Nanobody variants against an AtuA-like ferredoxin-fold domain-containing protein

The starting design is a nanobody (VHH) that lays its three CDR loops across the strands of a bacterial AtuA-like ferredoxin-fold domain-containing protein, while CDR1, CDR2 and the framework meet an adjoining helix. Every structure and binding outcome here is computed rather than measured.

Target sequence: MRVMLHEVAHCRAGDKGDTSILSLFPFDDRHFADLEREVTTERVREHLAGQVRGEVVRYVLPKLCALQFRCRQALDGGVTTSLALDTHGKGMSSRLLAMEIELSG

Starting binder sequence: QLQLVESGGGLVQPGGSLRLSCEASGFTDDLIYDGWYRQAPGKQRELVAYIFADGMTNYADSVKGRFTISRDNAKNTVYLQMNSLRPEDTAIYYCAKVVAEFLTTTKSYWGKGTPVTVSS

Backbone model:
């Protein structure tokens, strides 16, 4: 079953230096395995290509039931300073959540 | 050489407050998050609160609004302010630090725990 990521998860954005940090949490823990399988670093980098120029690293945090992405060399301050952030209102987290994934079953 | 030392536990009456501290030393790897866990006798260890390296926090539903996690980077110390304590908060509290290891993997470190007893 194909769904939009925002239907099954929420995402919080933050930064540290020149690195943007995206933390992805399923609404239902039963979808964690689907998120881990589907939301790969390659897909994140492709999906955010306009906002992330450098390396994307993923950490799997099973005790928090979360995935964390660290996106190096994002635009200055870890979020775009362009109108894209303001016009979307949510920035990188909103863009990530527009990804389509396949649920098992 | 890597150490996490908890302090601030003790005996307190219901409705009281305690502030737990977790002082870290010897850590050089990139921080993923700091957390507080607790374990009551006969129960599994449960997550209480955590704070990511960028300052984002989250709480277990059972403590939300009563407990606050914070970090003082200058002192290498993570705190858990516990207000409006209830008997069900009685447990051994452990701090945990999770760091990046080998670029894409993580490693967890745990303190020895500090007991908290909430009893009239």
């Amino acid at each position: 079953m194909r769904v939009m990521l925002h239907e099954v998860a929420h995402c919080r954005a933050g930064d540290k230096g020149d690195t943007s940090i995206l933390s992805l949490f399923p609404f239902d823990d039963r979808h964690f395995a689907d998120l881990e399988r589907e939301v790969t670093t390659e897909r994140v980098r492709e999906h955010l290509a306009g906002q992330v120029r450098g390396e994307v690293v993923r950490y799997v945090l099973p005790k928090l039931c979360a995935l964390q992405f660290r996106c190096r060399q994002a635009l200055d301050g870890g979020v775009t300073t362009s109108l894209a952030l303001d016009t979307h209102g949510k920035g990188m987290s909103s863009r990530l959540l527009a990804m389509e994934i396949e649920l098992s079953g | 050489q890597l150490q996490l030392v908890e302090s601030g536990g003790g005996l307190v009456q219901p409705g009281g407050s305690l502030r737990l501290s977790c002082e870290a030393s010897g850590f050089t790897d990139d921080l993923i998050y700091d957390g507080w866990y607790r374990q009551a006798p006969g129960k599994q260890r449960e997550l209480v609160a955590y704070i990511f390296a960028d300052g984002m926090t989250n709480y277990a539903d059972s403590v939300k609004g009563r407990f606050t996690i914070s970090r003082d980077n200058a002192k290498n110390t993570v705190y858990l302010q516990m207000n409006s304590l209830r008997p069900e908060d009685t447990a051994i509290y452990y701090c945990a630090k999770v760091v990046a290891e080998f670029l894409t993997t993580t490693k967890s470190y745990w303190g020895k725990g500090t007991p908290v007893t909430v009893s009239s």

Numbering is sequential along each chain, without an antibody scheme. The binder's Tyr33, Leu47, Tyr50 and Phe52 gather around Leu64 in the target's helix, and Phe52 also reaches target Ser23, Phe25 and Leu61. Binder Ile32, Ala100 and Thr106 rest against target Tyr59, and binder Met56 lies on target Arg12. Backbone hydrogen bonds join binder Leu31 to target Arg70 and binder Leu103 to target Tyr59. Each round changes the binder and is compared with the baseline, the best design so far.

In round 1, Tyr33→Phe and Phe52→Val are expected to lower affinity for the target. Both original rings contact target Leu64, and the variant cannot be placed reliably. It loses a hydroxyl in CDR1 and a broad aromatic surface in CDR2, and either loss could be responsible.

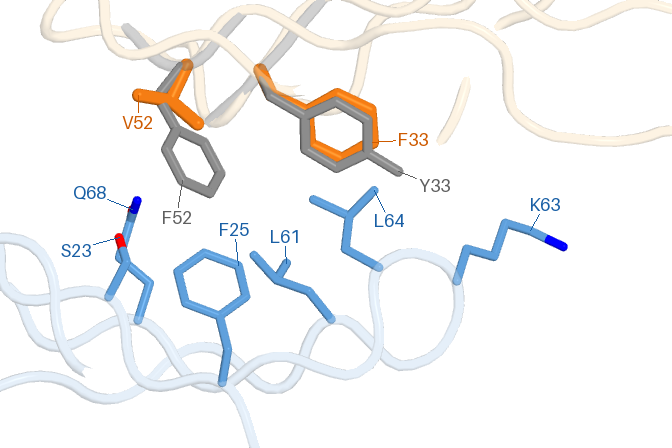
Phe52→Val and Tyr33→Phe are overlaid on the earlier pose near target Phe25, Leu61 and Leu64, with old side chains gray, new ones orange and target residues blue. In every panel, a dashed line is a polar contact in that particular model; the text goes by what most predictions agree on, which may be fewer bonds.

With Tyr50→Met and Ala100→Val in round 2, the binder is predicted to bind worse. No dependable pose emerges. Flexible methionine may cover target Leu64 less well than the ring does, or branched valine may crowd target Tyr59 where alanine fits.

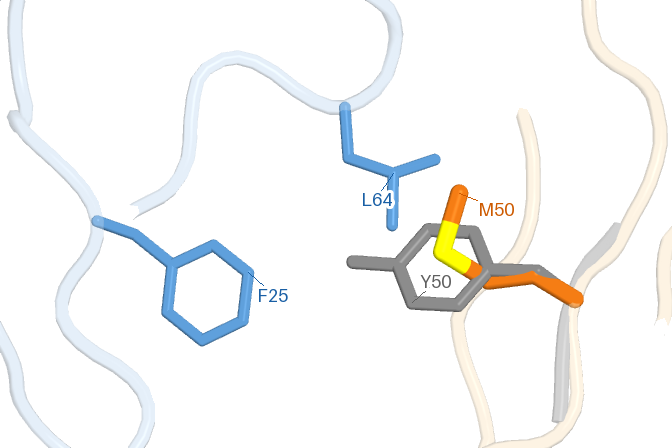
Tyr50→Met is overlaid on the earlier pose beside target Phe25 and Leu64.

If you make Phe52→Tyr and Leu103→Val, as in round 3, predicted binding goes down. The binder's placement becomes uncertain. The added hydroxyl may be hard to bury among target Phe25, Leu61 and Leu64, while valine could disturb the CDR3 backbone that bonds to target Tyr59.

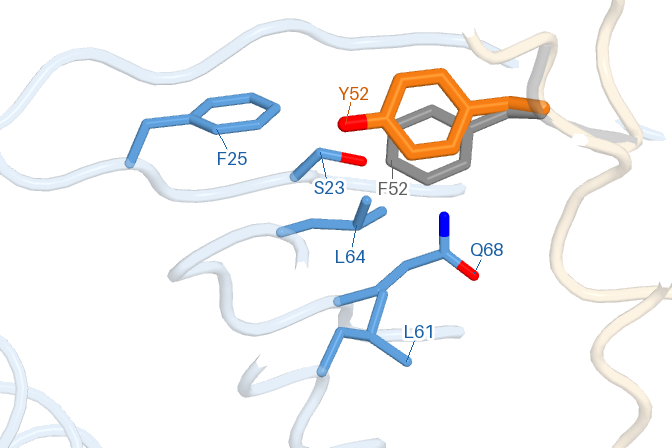
Phe52→Tyr is overlaid on the earlier pose among target Ser23, Phe25, Leu61 and Leu64.

In round 4, the computed affinity of the Tyr33→Pro, Tyr50→Leu and Ala53→Leu variant declines relative to the baseline. Two rings leave target Leu64, and a bulkier residue replaces an alanine that only grazes target Arg70. Proline may also distort CDR1, but there is no trustworthy pose to confirm this.

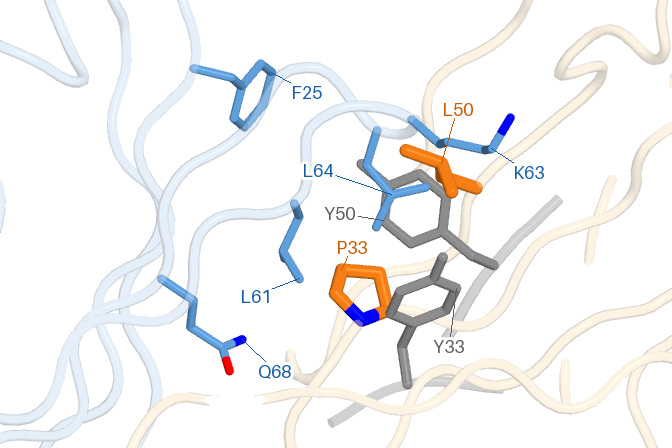
Tyr50→Leu and Tyr33→Pro appear with target Phe25, Leu61 and Leu64.

The round 5 sequence, containing Tyr50→Met and Phe52→Ala, is predicted to bind more loosely. It has no settled position on the target. Removing both CDR2 rings probably strips much of the hydrophobic cover from target Leu64 and Phe25. The starting design remains the baseline.

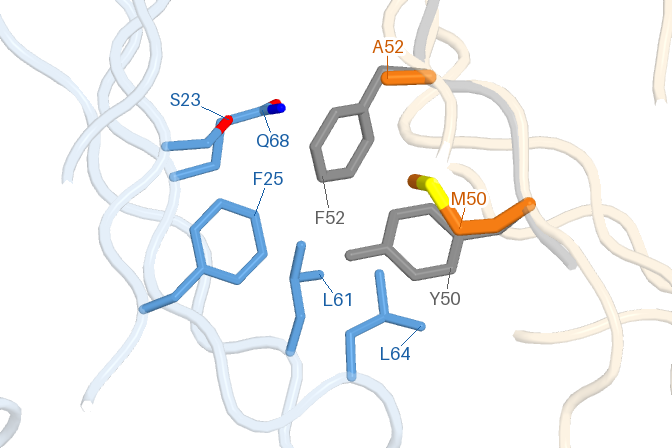
Phe52→Ala and Tyr50→Met are overlaid on the earlier pose near target Phe25 and Leu64.

In round 6, the Met56→Phe, Phe102→Gly and Leu103→Pro variant is greatly improved in predicted binding, and all three changes enter the baseline. Phe56 lies against target Arg12 as methionine did, and an aromatic face suits arginine's flat, charged end. In CDR3, Phe102 had no stable contact, whereas Gly102 brushes target Tyr59. Pro103 gives up leucine's backbone bond to that tyrosine and only skims it and target Val57. The gain could come from the new ring, a reshaped loop or both.

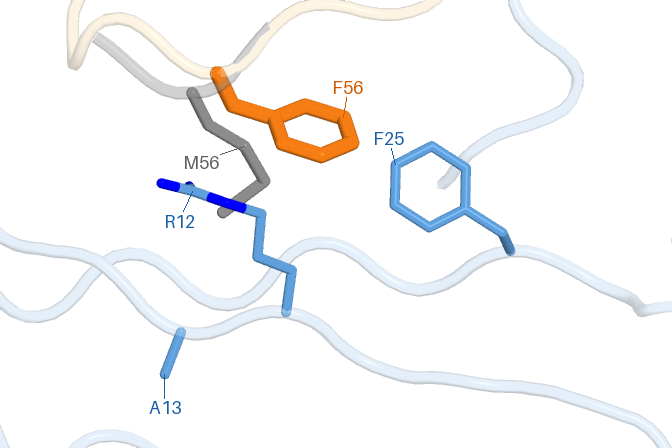
Met56→Phe appears with target Arg12, Ala13 and Phe25.

In round 7, Thr104→Asp and Thr106→Val are expected to lower affinity. Asp104, like threonine, makes only glancing contact around target Arg58 and Tyr59, and forms no salt bridge. Val106 keeps its contact with target Tyr59 and adds Leu61. These contacts do not explain the decline.

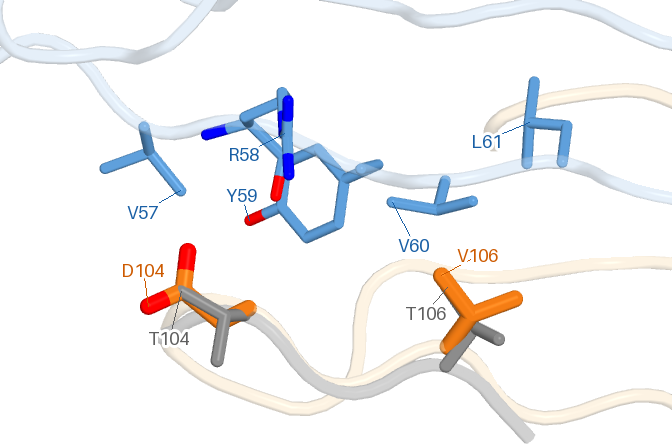
Thr106→Val and Thr104→Asp appear along target Val57 to Leu61.

With Ile32→Leu and Ser108→Glu in round 8, the binder is predicted to bind better, and both changes are carried forward. Leu32 stays on target Tyr59 but loses isoleucine's contact with target Leu61. Ser108 had no consistent partner, whereas Glu108 rests against Lys63 in the target's helix and forms a salt bridge with it. That charge pair is a plausible source of the gain, though this round does not isolate it.

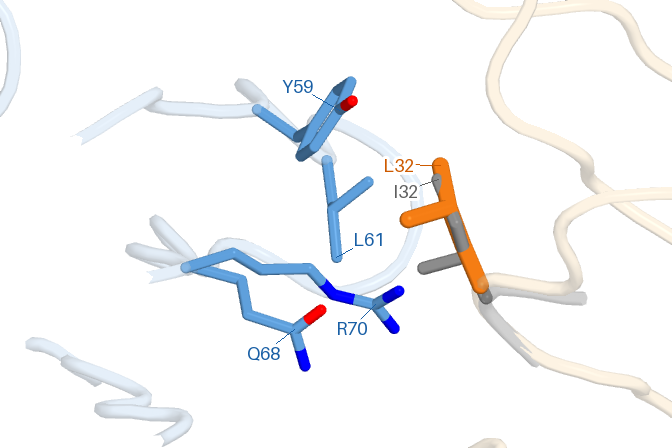
Ile32→Leu appears with target Tyr59, Leu61, Gln68 and Arg70.

If you make Phe56→Met and Glu108→Arg, as in round 9, predicted binding falls sharply. The variant has no reliable pose. It removes the ring from target Arg12 and puts a positive charge where glutamate paired with target Lys63, so lost packing and repulsion may both contribute.

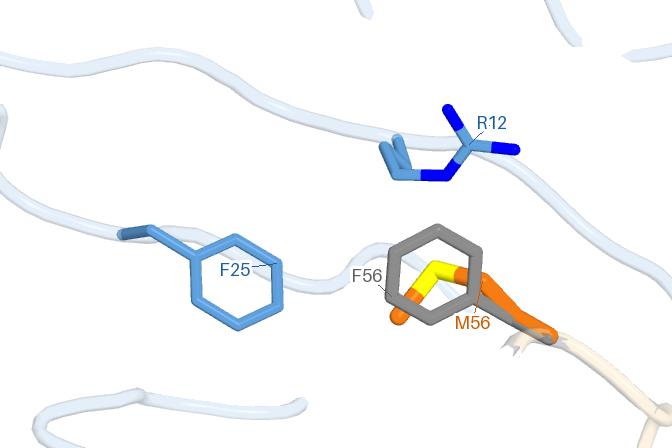
Phe56→Met appears with target Arg12 and Phe25.

In round 10, the computed affinity of the Leu32→Ile, Glu101→Asp and Thr104→Tyr variant is on par with the baseline, which is kept. Ile32 regains target Leu61. Neither acid at binder position 101 holds a contact, and Tyr104, despite its size, only brushes target Arg58 and Tyr59 as threonine does.

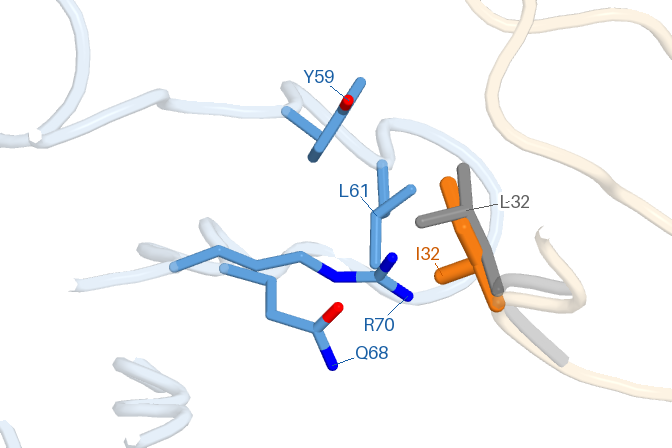
Leu32→Ile appears beside target Tyr59 and Leu61.

The round 11 sequence, containing just Leu32→Ile and Glu101→Asp, is predicted to bind about as tightly as the baseline and is not adopted. Ile32 again touches target Tyr59 and Leu61, and Asp101 has no steady partner. Comparison with round 10 suggests that Tyr104 adds little. The apparent tolerance for either isomer at position 32 also points toward Glu108 as the useful change in round 8.

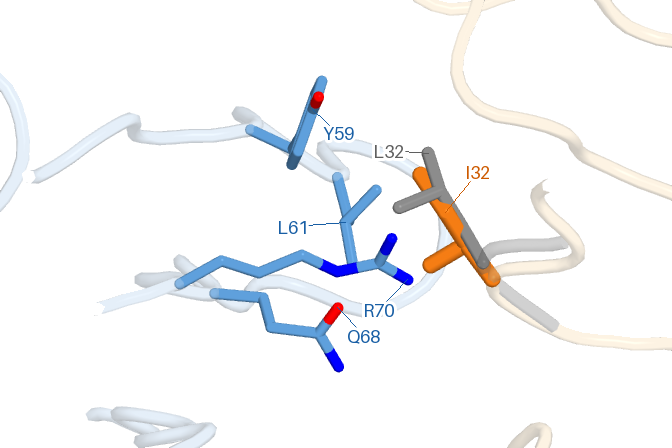
Leu32→Ile appears with target Tyr59, Leu61, Gln68 and Arg70.

In round 12, the Phe56→Ile and Thr106→Ser variant is severely impaired in predicted binding. Ile56 still meets target Arg12, but the baseline's salt bridge between binder Asp54 and that arginine disappears. Ser106 trades faint contacts with target Tyr59 and Leu61 for a faint one with Val60. The ring may help hold the arginine toward Asp54, although an effect of the serine cannot be excluded.

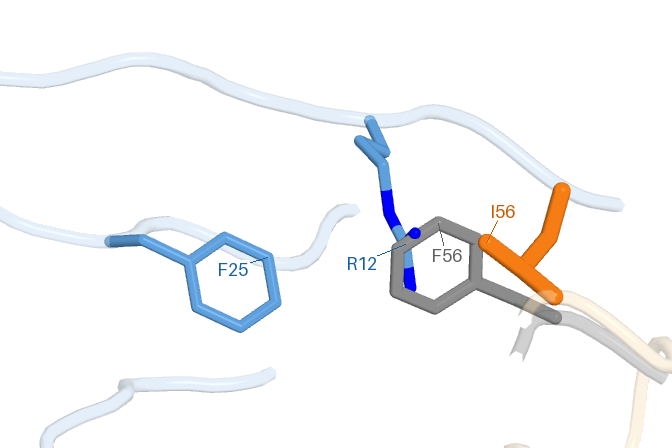
Phe56→Ile appears with target Arg12 and Phe25.

In round 13, Leu32→Asn and Phe56→Met are expected to lower affinity greatly. The binder can no longer be placed with confidence. A polar amide is probably a poor substitute for leucine against target Tyr59, and target Arg12 again loses its aromatic partner.

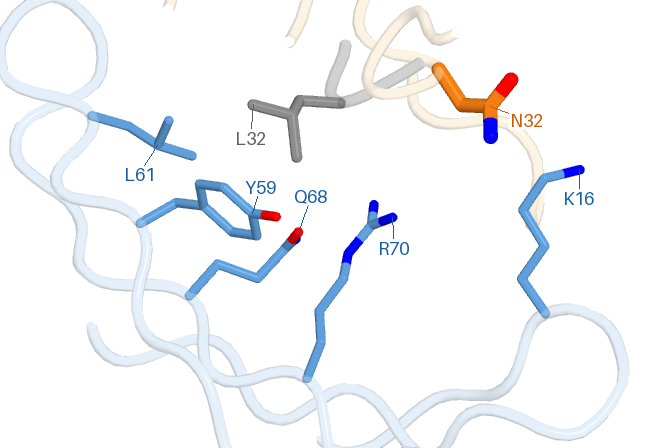
Leu32→Asn is overlaid on the earlier pose near target Tyr59, Leu61 and Arg70.

With Tyr33→Arg and Phe52→Gly in round 14, the binder is predicted to bind far worse. In the baseline, Tyr33 covers target Leu61 and Leu64, and Phe52 covers target Ser23, Phe25 and Leu64. The variant finds no clear pose, plausibly because it offers this largely nonpolar patch a charge and a gap.

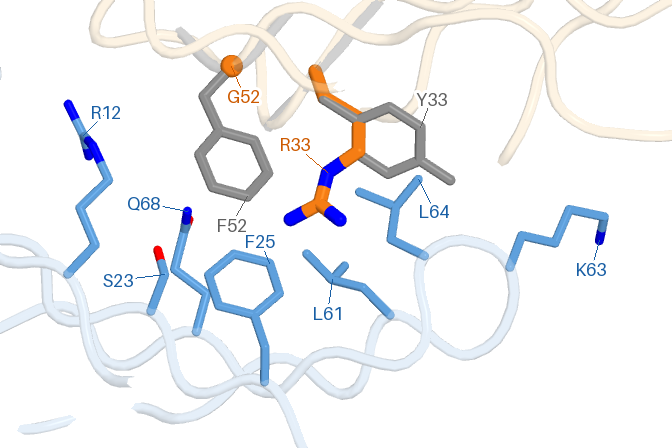
Tyr33→Arg and Phe52→Gly are overlaid on the earlier pose near target Phe25, Leu61 and Leu64.

If you make Thr104→Tyr, Thr106→Val and Glu108→Asp, as in round 15, predicted binding goes down. Tyr104 settles on target Val57 and Val106 on target Tyr59 and Leu61, where the threonines made only light contacts. However, binder Gly102 loses the backbone hydrogen bond it makes to target Tyr59 in the baseline, and the shorter Asp108 keeps the salt bridge to target Lys63 without the packing. These losses may outweigh the added contact.

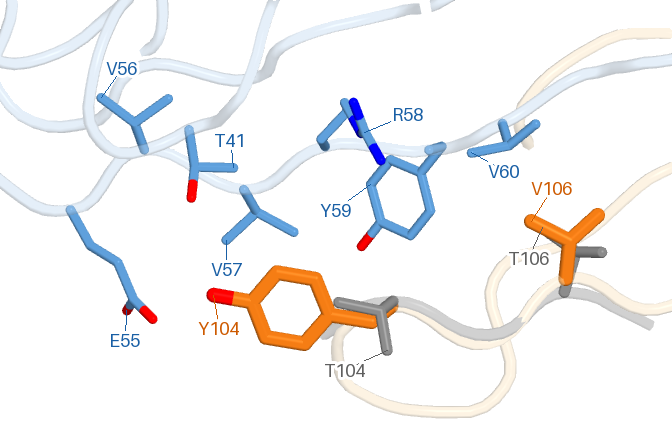
Thr106→Val and Thr104→Tyr appear with target Val57, Arg58 and Tyr59.

In round 16, the computed affinity of the Leu32→Ala and Phe56→Asp variant declines steeply. Its pose is uncertain. Alanine may be too short to reach target Tyr59, and aspartate, though opposite in charge to target Arg12, offers it no broad face to lie on.

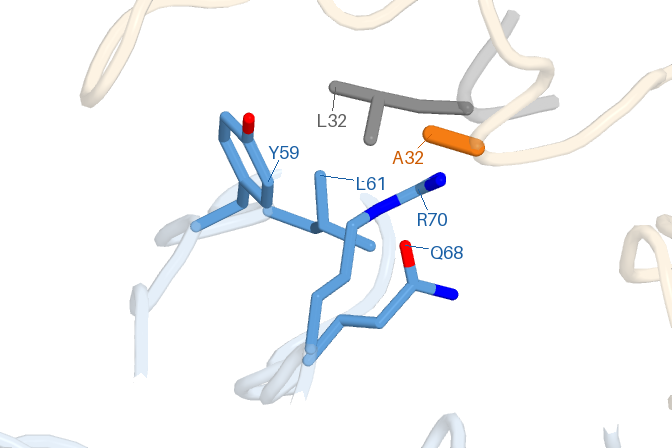
Leu32→Ala appears with target Tyr59, Leu61, Gln68 and Arg70.

The round 17 sequence, containing Pro103→Lys and Thr106→Ile, is predicted to bind with roughly unchanged tightness, so the baseline stays. Where proline skims the strand, Lys103 lies against target Val57 and forms a salt bridge with target Glu55. Ile106 firms up threonine's light contact with target Tyr59 and Leu61. The extra contacts bring no clear gain, perhaps because the loop loses proline's rigidity.

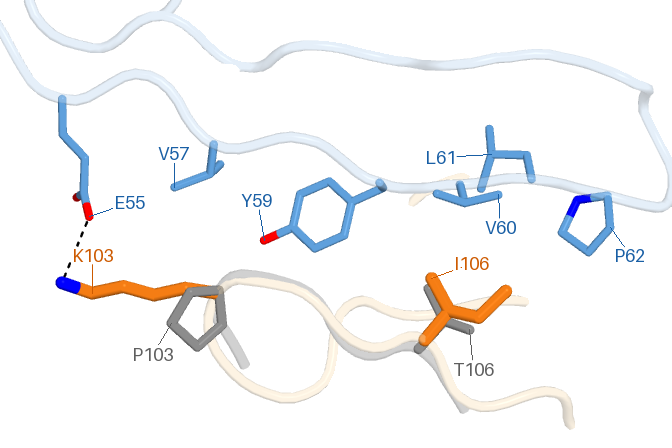
Pro103→Lys and Thr106→Ile appear with target Glu55, Val57, Tyr59 and Leu61.

The best design overall is the round 8 variant, carrying Ile32→Leu, Met56→Phe, Phe102→Gly, Leu103→Pro and Ser108→Glu. It is predicted to bind far better than the start, with moderate confidence in its modelled interface.

Final binder sequence: QLQLVESGGGLVQPGGSLRLSCEASGFTDDLLYDGWYRQAPGKQRELVAYIFADGFTNYADSVKGRFTISRDNAKNTVYLQMNSLRPEDTAIYYCAKVVAEGPTTTKEYWGKGTPVTVSS

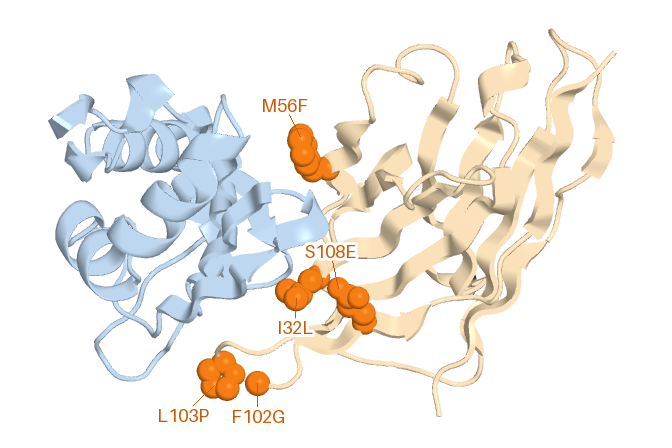
The final complex shows the target in pale blue and the binder in pale orange, with side chains that differ from the start as orange spheres.

The predictions favor a binder that keeps Tyr33, Tyr50 and Phe52 around target Leu64 and its nonpolar neighbors. At target Arg12 they favor an aromatic ring at binder position 56, with Asp54 supplying a salt bridge. Target Lys63 is best served by glutamate at binder position 108, alongside framework Tyr37 and Trp110. Target Tyr59 suits leucine or isoleucine at binder position 32, a small Ala100 and a CDR3 backbone able to hydrogen bond through Gly102.

Because the changes come in groups, these preferences are inferences. The predictions argue against shrinking the rings around target Leu64 or making them more polar, replacing binder Phe56, putting a small or polar residue at binder position 32, or reversing the charge at 108. Extra side-chain contact from binder positions 103, 104 and 106 brings no predicted benefit in the combinations tried.